A binder at this site faces a mixed chemical problem: exposed leucines lie beside a charged arginine and loops with open backbone groups, so it has to cover greasy surface without stranding the polar atoms nearby. The target is an iron-sulfur cluster assembly accessory protein from an Elusimicrobiota bacterium, and the binder is a helical minibinder of 66 residues.

Target sequence: MPNLFDVTDRAAARARQLLSGRGPDAALRVRVIPGGCSGLSYALAPLDGPAPAGDQRVESNGLAVYVERQSLLYLAGTTLDYESNIFASRFTFKNPNAAEACSCGESFAPRAGLPTDNVRPTPCKK

Starting binder: SPMTLDQQEMMLAMLLVMIMREPTEETYQESLRMVERAGIEPDLAREWRALARKVFENAKRRAAQQ

Predicted complex (target, then binder):
């Protein structure tokens, strides 16, 4: 069965901690926004209130995630993960198509939980 | 009834996932045919076809490295 967007066990565990106290309807929202040297960045934030019309709701690992409609095609097949080491801990996006979709080759994820823009990204060379 | 724009984008996203999971010429060509039959908004279909080609090439490359 194809999966539009997945969340790993460790990312789900961390997200539930960040959503703690928001109730059983708590969710995350994911967008692709302009930024980074590849021209695209990921924005991840708690969902404040009802999801915008057209957002696609995905449930993975017991976590509800809403994918912004304009970002859907760019996020297809992406996995949200959480990486932790002695220097830093952060959400990461494993997008198998990011390098092939942009010849610039590198995607930046913004820091989790702090969206700044709602603008659809501009592709690097397409 | 014709598909709404939201439904069109969801279908197109799922077709990309199908290509990624089974990157064969058969899957790719069937996905193109499904887009043609579905009456997808022309600009969206054109953008999707360009993206699908890159997704297919990348997925084939990944499969060949295994």
């Amino acid at each position: 069965m194809p999966n539009l967007f997945d969340v790993t066990d460790r990312a789900a565990a961390r997200a539930r901690q960040l959503l703690s106290g928001r109730g059983p309807d708590a969710a995350l929202r994911v967008r692709v926004i302009p930024g980074g040297c590849s021209g695209l960045s990921y924005a991840l934030a708690p969902l404040d209130g009802p999801a915008p019309a057209g957002d696609q709701r995905v449930e993975s690992n017991g976590l509800a995630v809403y994918v912004e409609r304009q970002s859907l095609l760019y996020l297809a097949g992406t996995t949200l993960d959480y990486e932790s080491n002695i220097f830093a801990s952060r959400f990461t996006f494993k997008n198998p198509n990011a390098a092939e979709a942009c010849s610039c080759g590198e995607s930046f994820a913004p820091r989790a939980g702090l969206p700044t823009d709602n603008v659809r990204p501009t592709p690097c060379k397409k | 009834s014709p598909m709404t724009l939201d439904q069109q984008e969801m279908m197109l996203a799922m077709l990309l996932v199908m290509i990624m999971r089974e990157p064969t010429e058969e899957t790719y060509q069937e996905s193109l045919r499904m887009v043609e039959r579905a009456g997808i908004e022309p600009d969206l279909a054109r953008e999707w076809r360009a993206l699908a080609r890159k997704v297919f090439e990348n997925a084939k490359r990944r499969a060949a490295q295994q």

All structures and binding effects here are computed, not measured.

At the start, the binder's helix 1 runs from the target's Arg69, across Leu72 and Leu73, to its N-terminal loop. Helix 3 meets the target's Leu73, Tyr74, Pro96 and Asn97. Each round applies one or more swaps to the current lead, the best binder so far.

## Round 1: E9Y/A13V/R62K

The way I see it, E9Y/A13V/R62K is a predicted gain for binding, and it becomes the current lead. Binder position 9 gives up a salt bridge to the target's Arg69, but as tyrosine it lies against Arg69, Leu72 and Leu73. Val13 adds the target's Leu4 and Leu73, while Lys62 keeps just a hydrogen bond to its Pro96 backbone. Covering more leucine surface may outweigh the lost charge pair, though no single swap can take the credit.

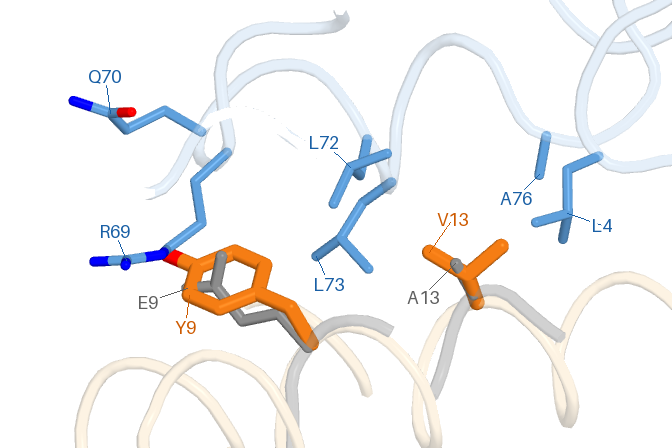
E9Y and A13V near the target's Arg69, Leu72 and Leu73, with old side chains gray, new ones orange and target residues blue. These views use one predicted model apiece and draw its polar contacts as dashes; the discussion ignores those that don't recur across predictions.

## Round 2: V17A

In terms of modelled binding, V17A makes the binder inferior to the current lead. Val17 rests against the target's Pro2, whereas alanine only grazes Leu4. The pose shifts and the binder's Leu5, Met10 and Lys62 lose contacts, suggesting that valine's bulk helps seat the helix.

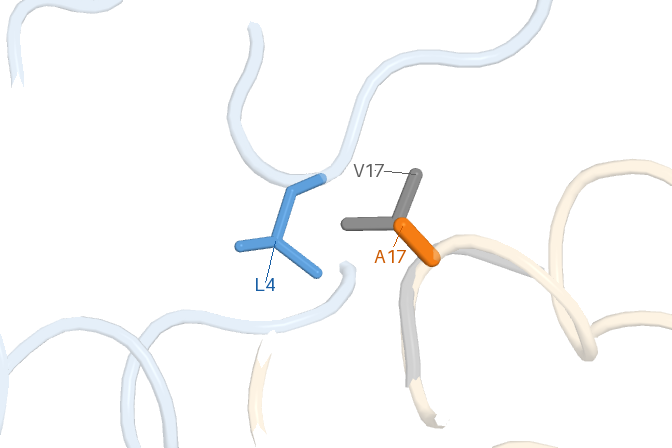
V17A beside the target's Leu4, with the old binder laid onto the new pose.

## Round 3: M10L/L44Y/K54Y

With M10L/L44Y/K54Y in place, the binder is predicted to fall far short of the current lead. Met10 had touched the target's Gln56, while Leu44 and Lys54 had little or no contact. The variant cannot be placed reliably, so its contacts offer no explanation.

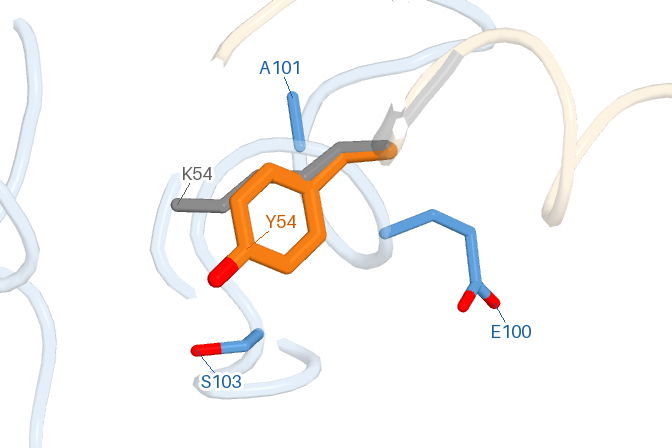
K54Y laid onto the earlier pose, near the target's Glu100, Ala101 and Ser103.

## Round 4: D6L/N58M

I read D6L/N58M as a large loss for predicted binding. Asp6 had formed a salt bridge with the target's Arg69, and Asn58 a hydrogen bond to its Pro96 backbone. Greasy replacements cannot reproduce either bond, which may be why no dependable pose emerges.

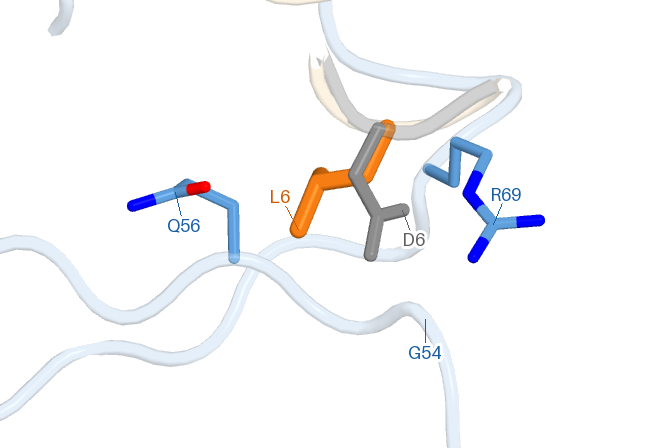
D6L laid onto the earlier pose, near the target's Gly54, Gln56 and Arg69.

## Round 5: Y9Q/L16I/R21K

For binding the target, Y9Q/L16I/R21K is expected to be far inferior to the current lead. Tyr9 and Leu16 had both covered the target's Leu73, and Arg21 had skimmed its Pro2. Losing the ring and reshaping the leucine could spoil that cover, but the new arrangement is uncertain.

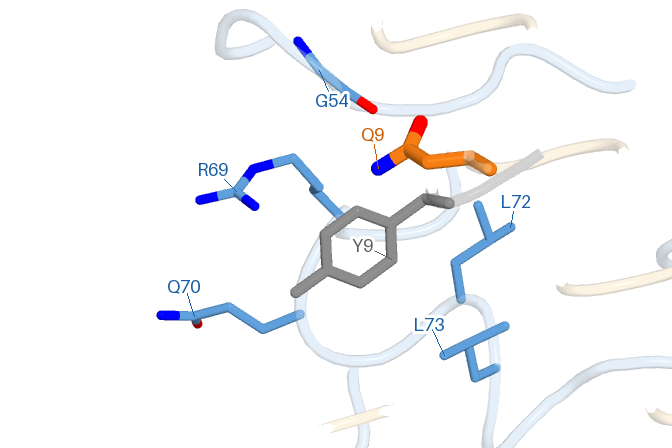
Y9Q among the target's Arg69, Gln70, Leu72 and Leu73.

## Round 6: V13A

With V13A in place, the modelled binder appears to outbind the current lead, and it takes over. Alanine lets go of the target's Leu73 but keeps Leu4 and Leu72. The binder's Met10 and Met14 now reach the target's Leu4, and Val17 reaches its Ala76. A smaller residue probably lets the helix settle closer, which implies that round 1 gained through its other swaps.

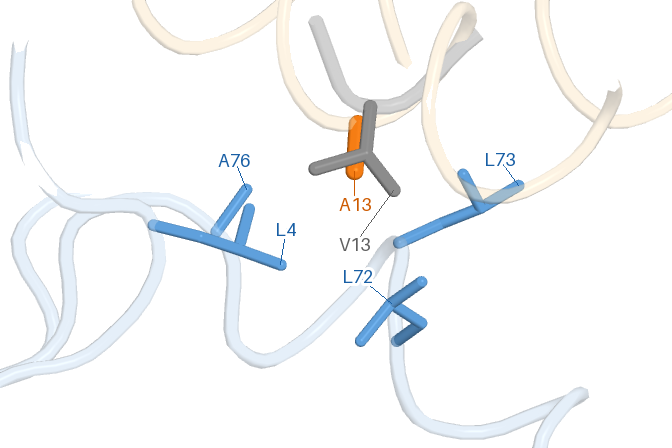
V13A facing the target's Leu4, Leu72, Leu73 and Ala76.

## Round 7: S1P/L15M/L51F

As I see it, S1P/L15M/L51F is a computed loss for binding. Binder positions 1 and 15 make no lasting target contact before or after. Leu51 touches the target's Leu73 and Tyr74, while phenylalanine keeps only Leu73. The ring may fit poorly, although the other swaps could matter indirectly.

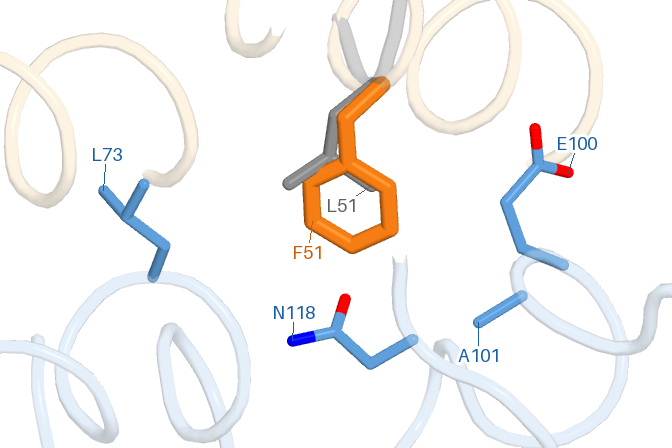
L51F near the target's Leu73, Glu100, Ala101 and Asn118, with the old binder laid onto the new pose.

## Round 8: A13L/R21K/L51I

In terms of predicted binding, A13L/R21K/L51I leaves the binder far below the current lead. Ala13 had nestled against the target's Leu4 and Leu72, Arg21 against its Pro2, and Leu51 against its Leu73 and Tyr74. Crowding at position 13 would agree with round 6, but combined swaps and an unresolved pose leave that unproven.

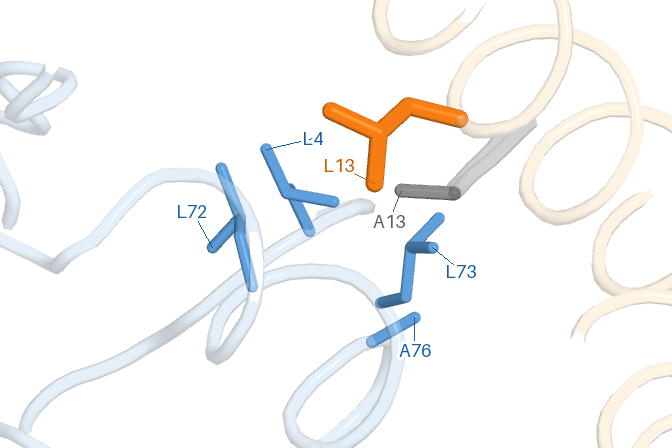
A13L facing the target's Leu4, Leu72, Leu73 and Ala76.

## Round 9: Y9W

With Y9W in place, the binder is expected to underperform the current lead. Both rings lie against the target's Arg69, Gln70 and Leu73, so the contacts do not explain the drop. The larger indole finds no new partner.

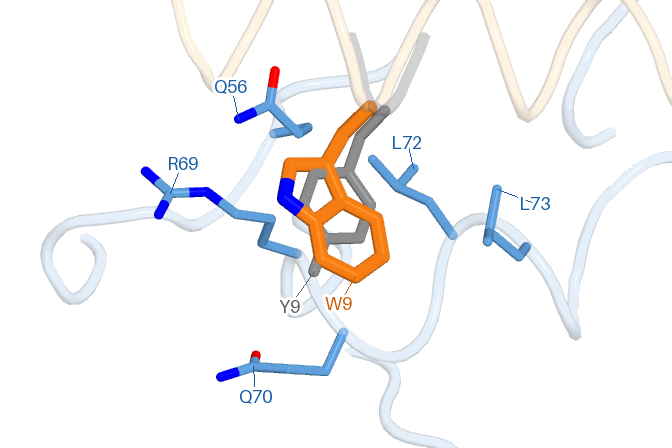
Y9W beside the target's Arg69, Gln70 and Leu73.

## Round 10: L12Q/A13D/L51M

To my eye, L12Q/A13D/L51M is a heavy loss for predicted binding. Leu12 had only brushed the target's Leu73, and Leu51 had met its Leu73 and Tyr74. No trustworthy pose remains. One plausible cost is burying the charge of Asp13 where alanine faced the target's Leu4 and Leu72.

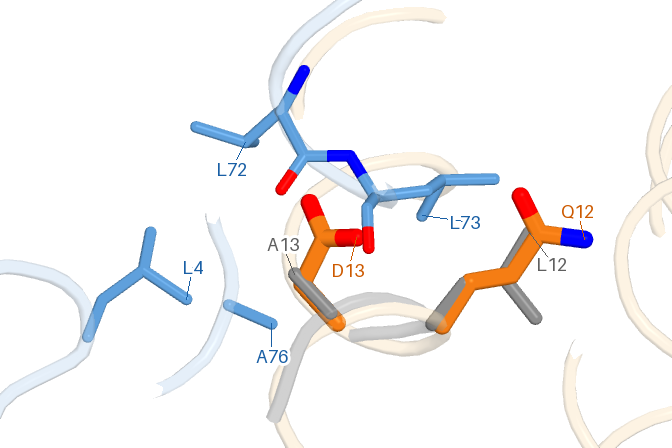
A13D and L12Q laid onto the earlier pose, near the target's Leu4, Leu72 and Leu73.

## Round 11: D6N/L51Q

In terms of computed binding, D6N/L51Q makes the binder superior to the current lead, and both swaps carry forward. Asn6 holds the target's Arg69 by a hydrogen bond instead of a salt bridge. Gln51 stays against the target's Tyr74 and adds a hydrogen bond to its Leu73 backbone. Satisfying a backbone group, which leucine's side chain cannot do, may help, but the two swaps are not separated here.

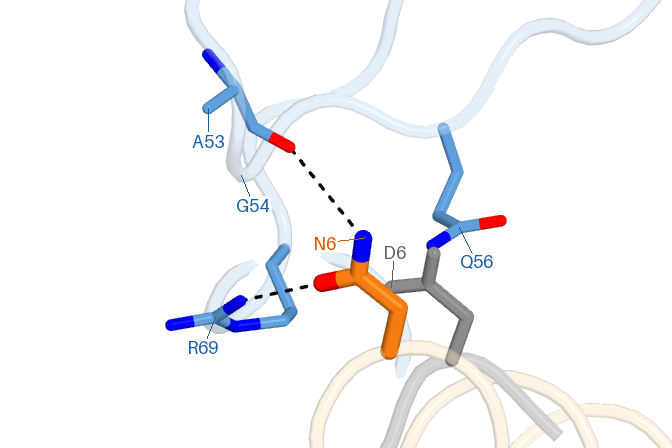
D6N near the target's Ala53, Gly54, Gln56 and Arg69.

## Round 12: M20Y/K62Q

With M20Y/K62Q in place, the modelled binder trails the current lead by a wide margin. Met20 touches the target's Pro2 and Gly77, whereas tyrosine meets Pro96 instead. Gln62 loses a faint contact with that proline, and the binder's Val17 and Arg21 release the target's Leu4 and Met1. A rigid ring perhaps cannot follow methionine between the loops.

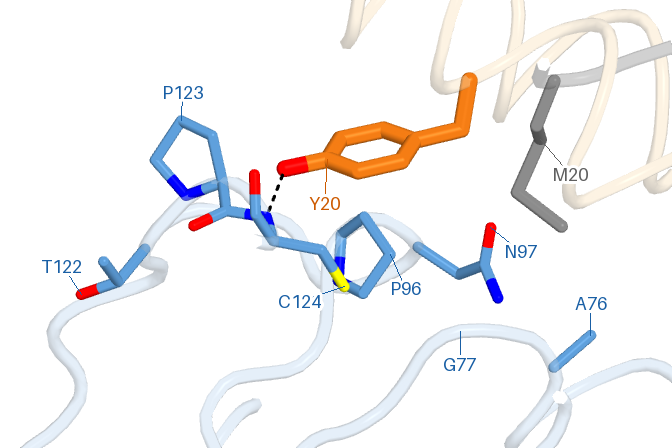
M20Y near the target's Ala76, Gly77, Pro96 and Asn97.

## Round 13: Y9N/M20I

The way I see it, Y9N/M20I is a large predicted loss for binding. Asparagine is probably too short to replace Tyr9 across the target's Arg69, Gln70 and Leu73, and isoleucine may lack Met20's reach toward its Pro2 and Gly77. The complex is too uncertain to check either idea.

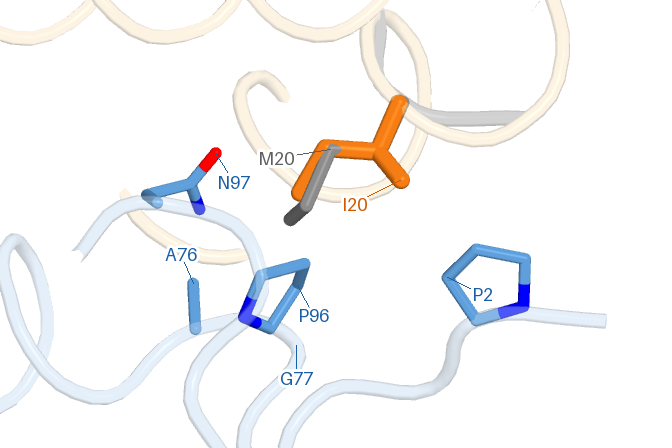
M20I laid onto the earlier pose, near the target's Pro2, Gly77 and Pro96.

## Round 14: L5A

For binding the target, L5A is predicted to put the binder on par with the current lead, which stays. Leu5 leans on the target's Arg69 and alanine hardly reaches it, so this contact seems to contribute little.

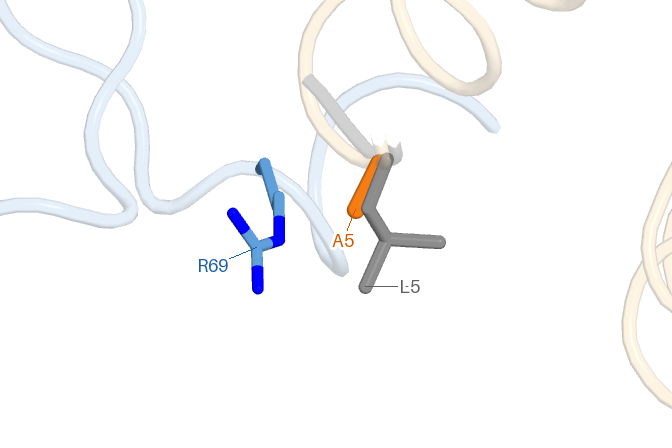
L5A beside the target's Arg69.

## Round 15: L12F/L16M/K62D

With L12F/L16M/K62D in place, the binder is expected to lag far behind the current lead. Leu16 had covered the target's Leu73 and Ala76, while Leu12 and Lys62 made only glancing contacts. That makes Leu16 a suspect, but without a credible pose the cause stays open.

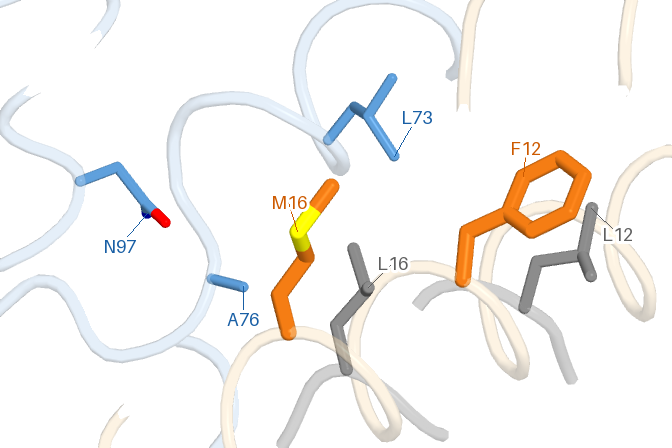
L16M and L12F near the target's Leu73, Ala76 and Asn97.

## Round 16: V17A/Q51F

I take V17A/Q51F to be a major loss for computed binding. Binder position 17 exchanges the target's Asn3 and Leu4 for Pro2. Phe51 still touches the target's Tyr74 but cannot bond to its Leu73 backbone, and the binder's Glu47 loses its packing against Tyr74. Both swaps plausibly contribute.

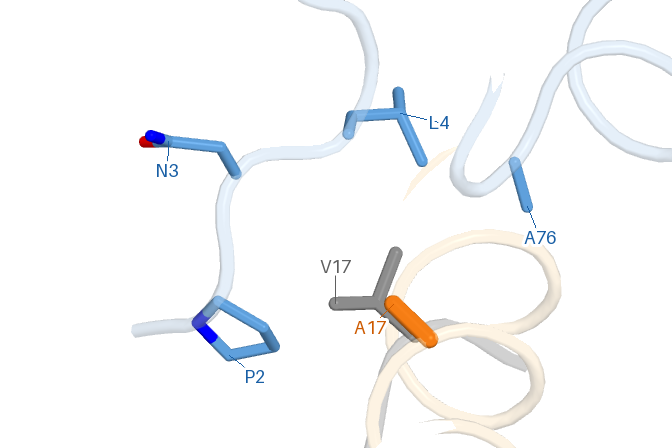
V17A near the target's Pro2, Asn3, Leu4 and Ala76.

## Round 17: Q51V

In terms of predicted binding, Q51V makes the binder inferior to the current lead. Valine keeps contact with the target's Tyr74 but forfeits the Leu73 backbone bond, and the binder's Glu47 again stops resting on Tyr74. This lone swap supports a role for glutamine's length and amide.

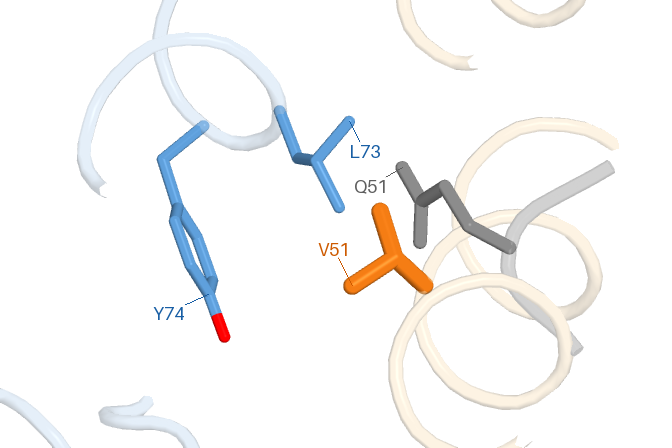
Q51V beside the target's Leu73 and Tyr74.

## Round 18: N6D/W48F

With N6D/W48F in place, the modelled binder appears to match the current lead, and neither swap is kept. Asp6 restores the salt bridge to the target's Arg69, while Phe48 retains little of tryptophan's contact with its Leu73. Either both changes matter little or they offset each other.

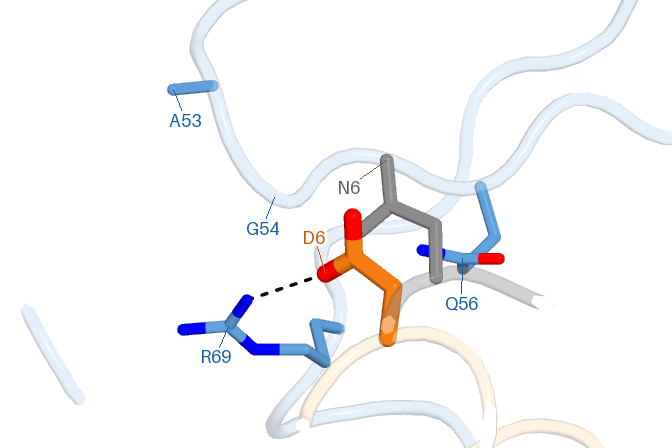
N6D near the target's Ala53, Gly54, Gln56 and Arg69.

## The resulting binder

The best design is the one from round 11. It carries D6N/E9Y/L51Q/R62K relative to the start and is predicted to bind far better, with a confidently modelled interface.

Final binder: SPMTLNQQYMMLAMLLVMIMREPTEETYQESLRMVERAGIEPDLAREWRAQARKVFENAKRKAAQQ

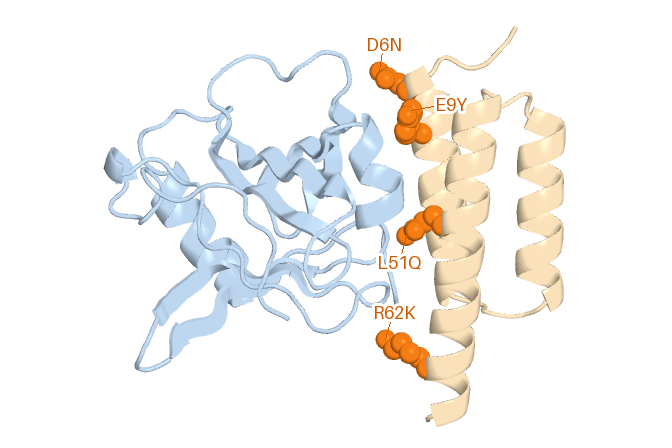
The final complex, with the target pale blue, the binder pale orange and side chains that differ from the start as orange spheres.

## What this target wants

On binder helix 1, the predictions favor a closely fitted, mostly nonpolar face. Tyr9 spans the target's Arg69, Gln70 and Leu73, a small Ala13 sits against its Leu72, and Val17 meets its N-terminal loop. Single swaps support all three. Met10, Leu16, Met20 and Arg21 also look worth keeping, though they change only in combinations.

Around that face, the predictions favor well-placed polar groups: Gln51 for the target's Leu73 backbone, asparagine or aspartate at position 6 for its Arg69, and probably Asn58 for its Pro96 backbone. The binder's Leu5 appears dispensable.

The changes to avoid are extra bulk at binder position 13, alanine at 17, tryptophan at 9 and a nonpolar replacement for Gln51. Combined swaps also warn, less firmly, against charge at 13, short amides at 9, and ringed or branched side chains at 20.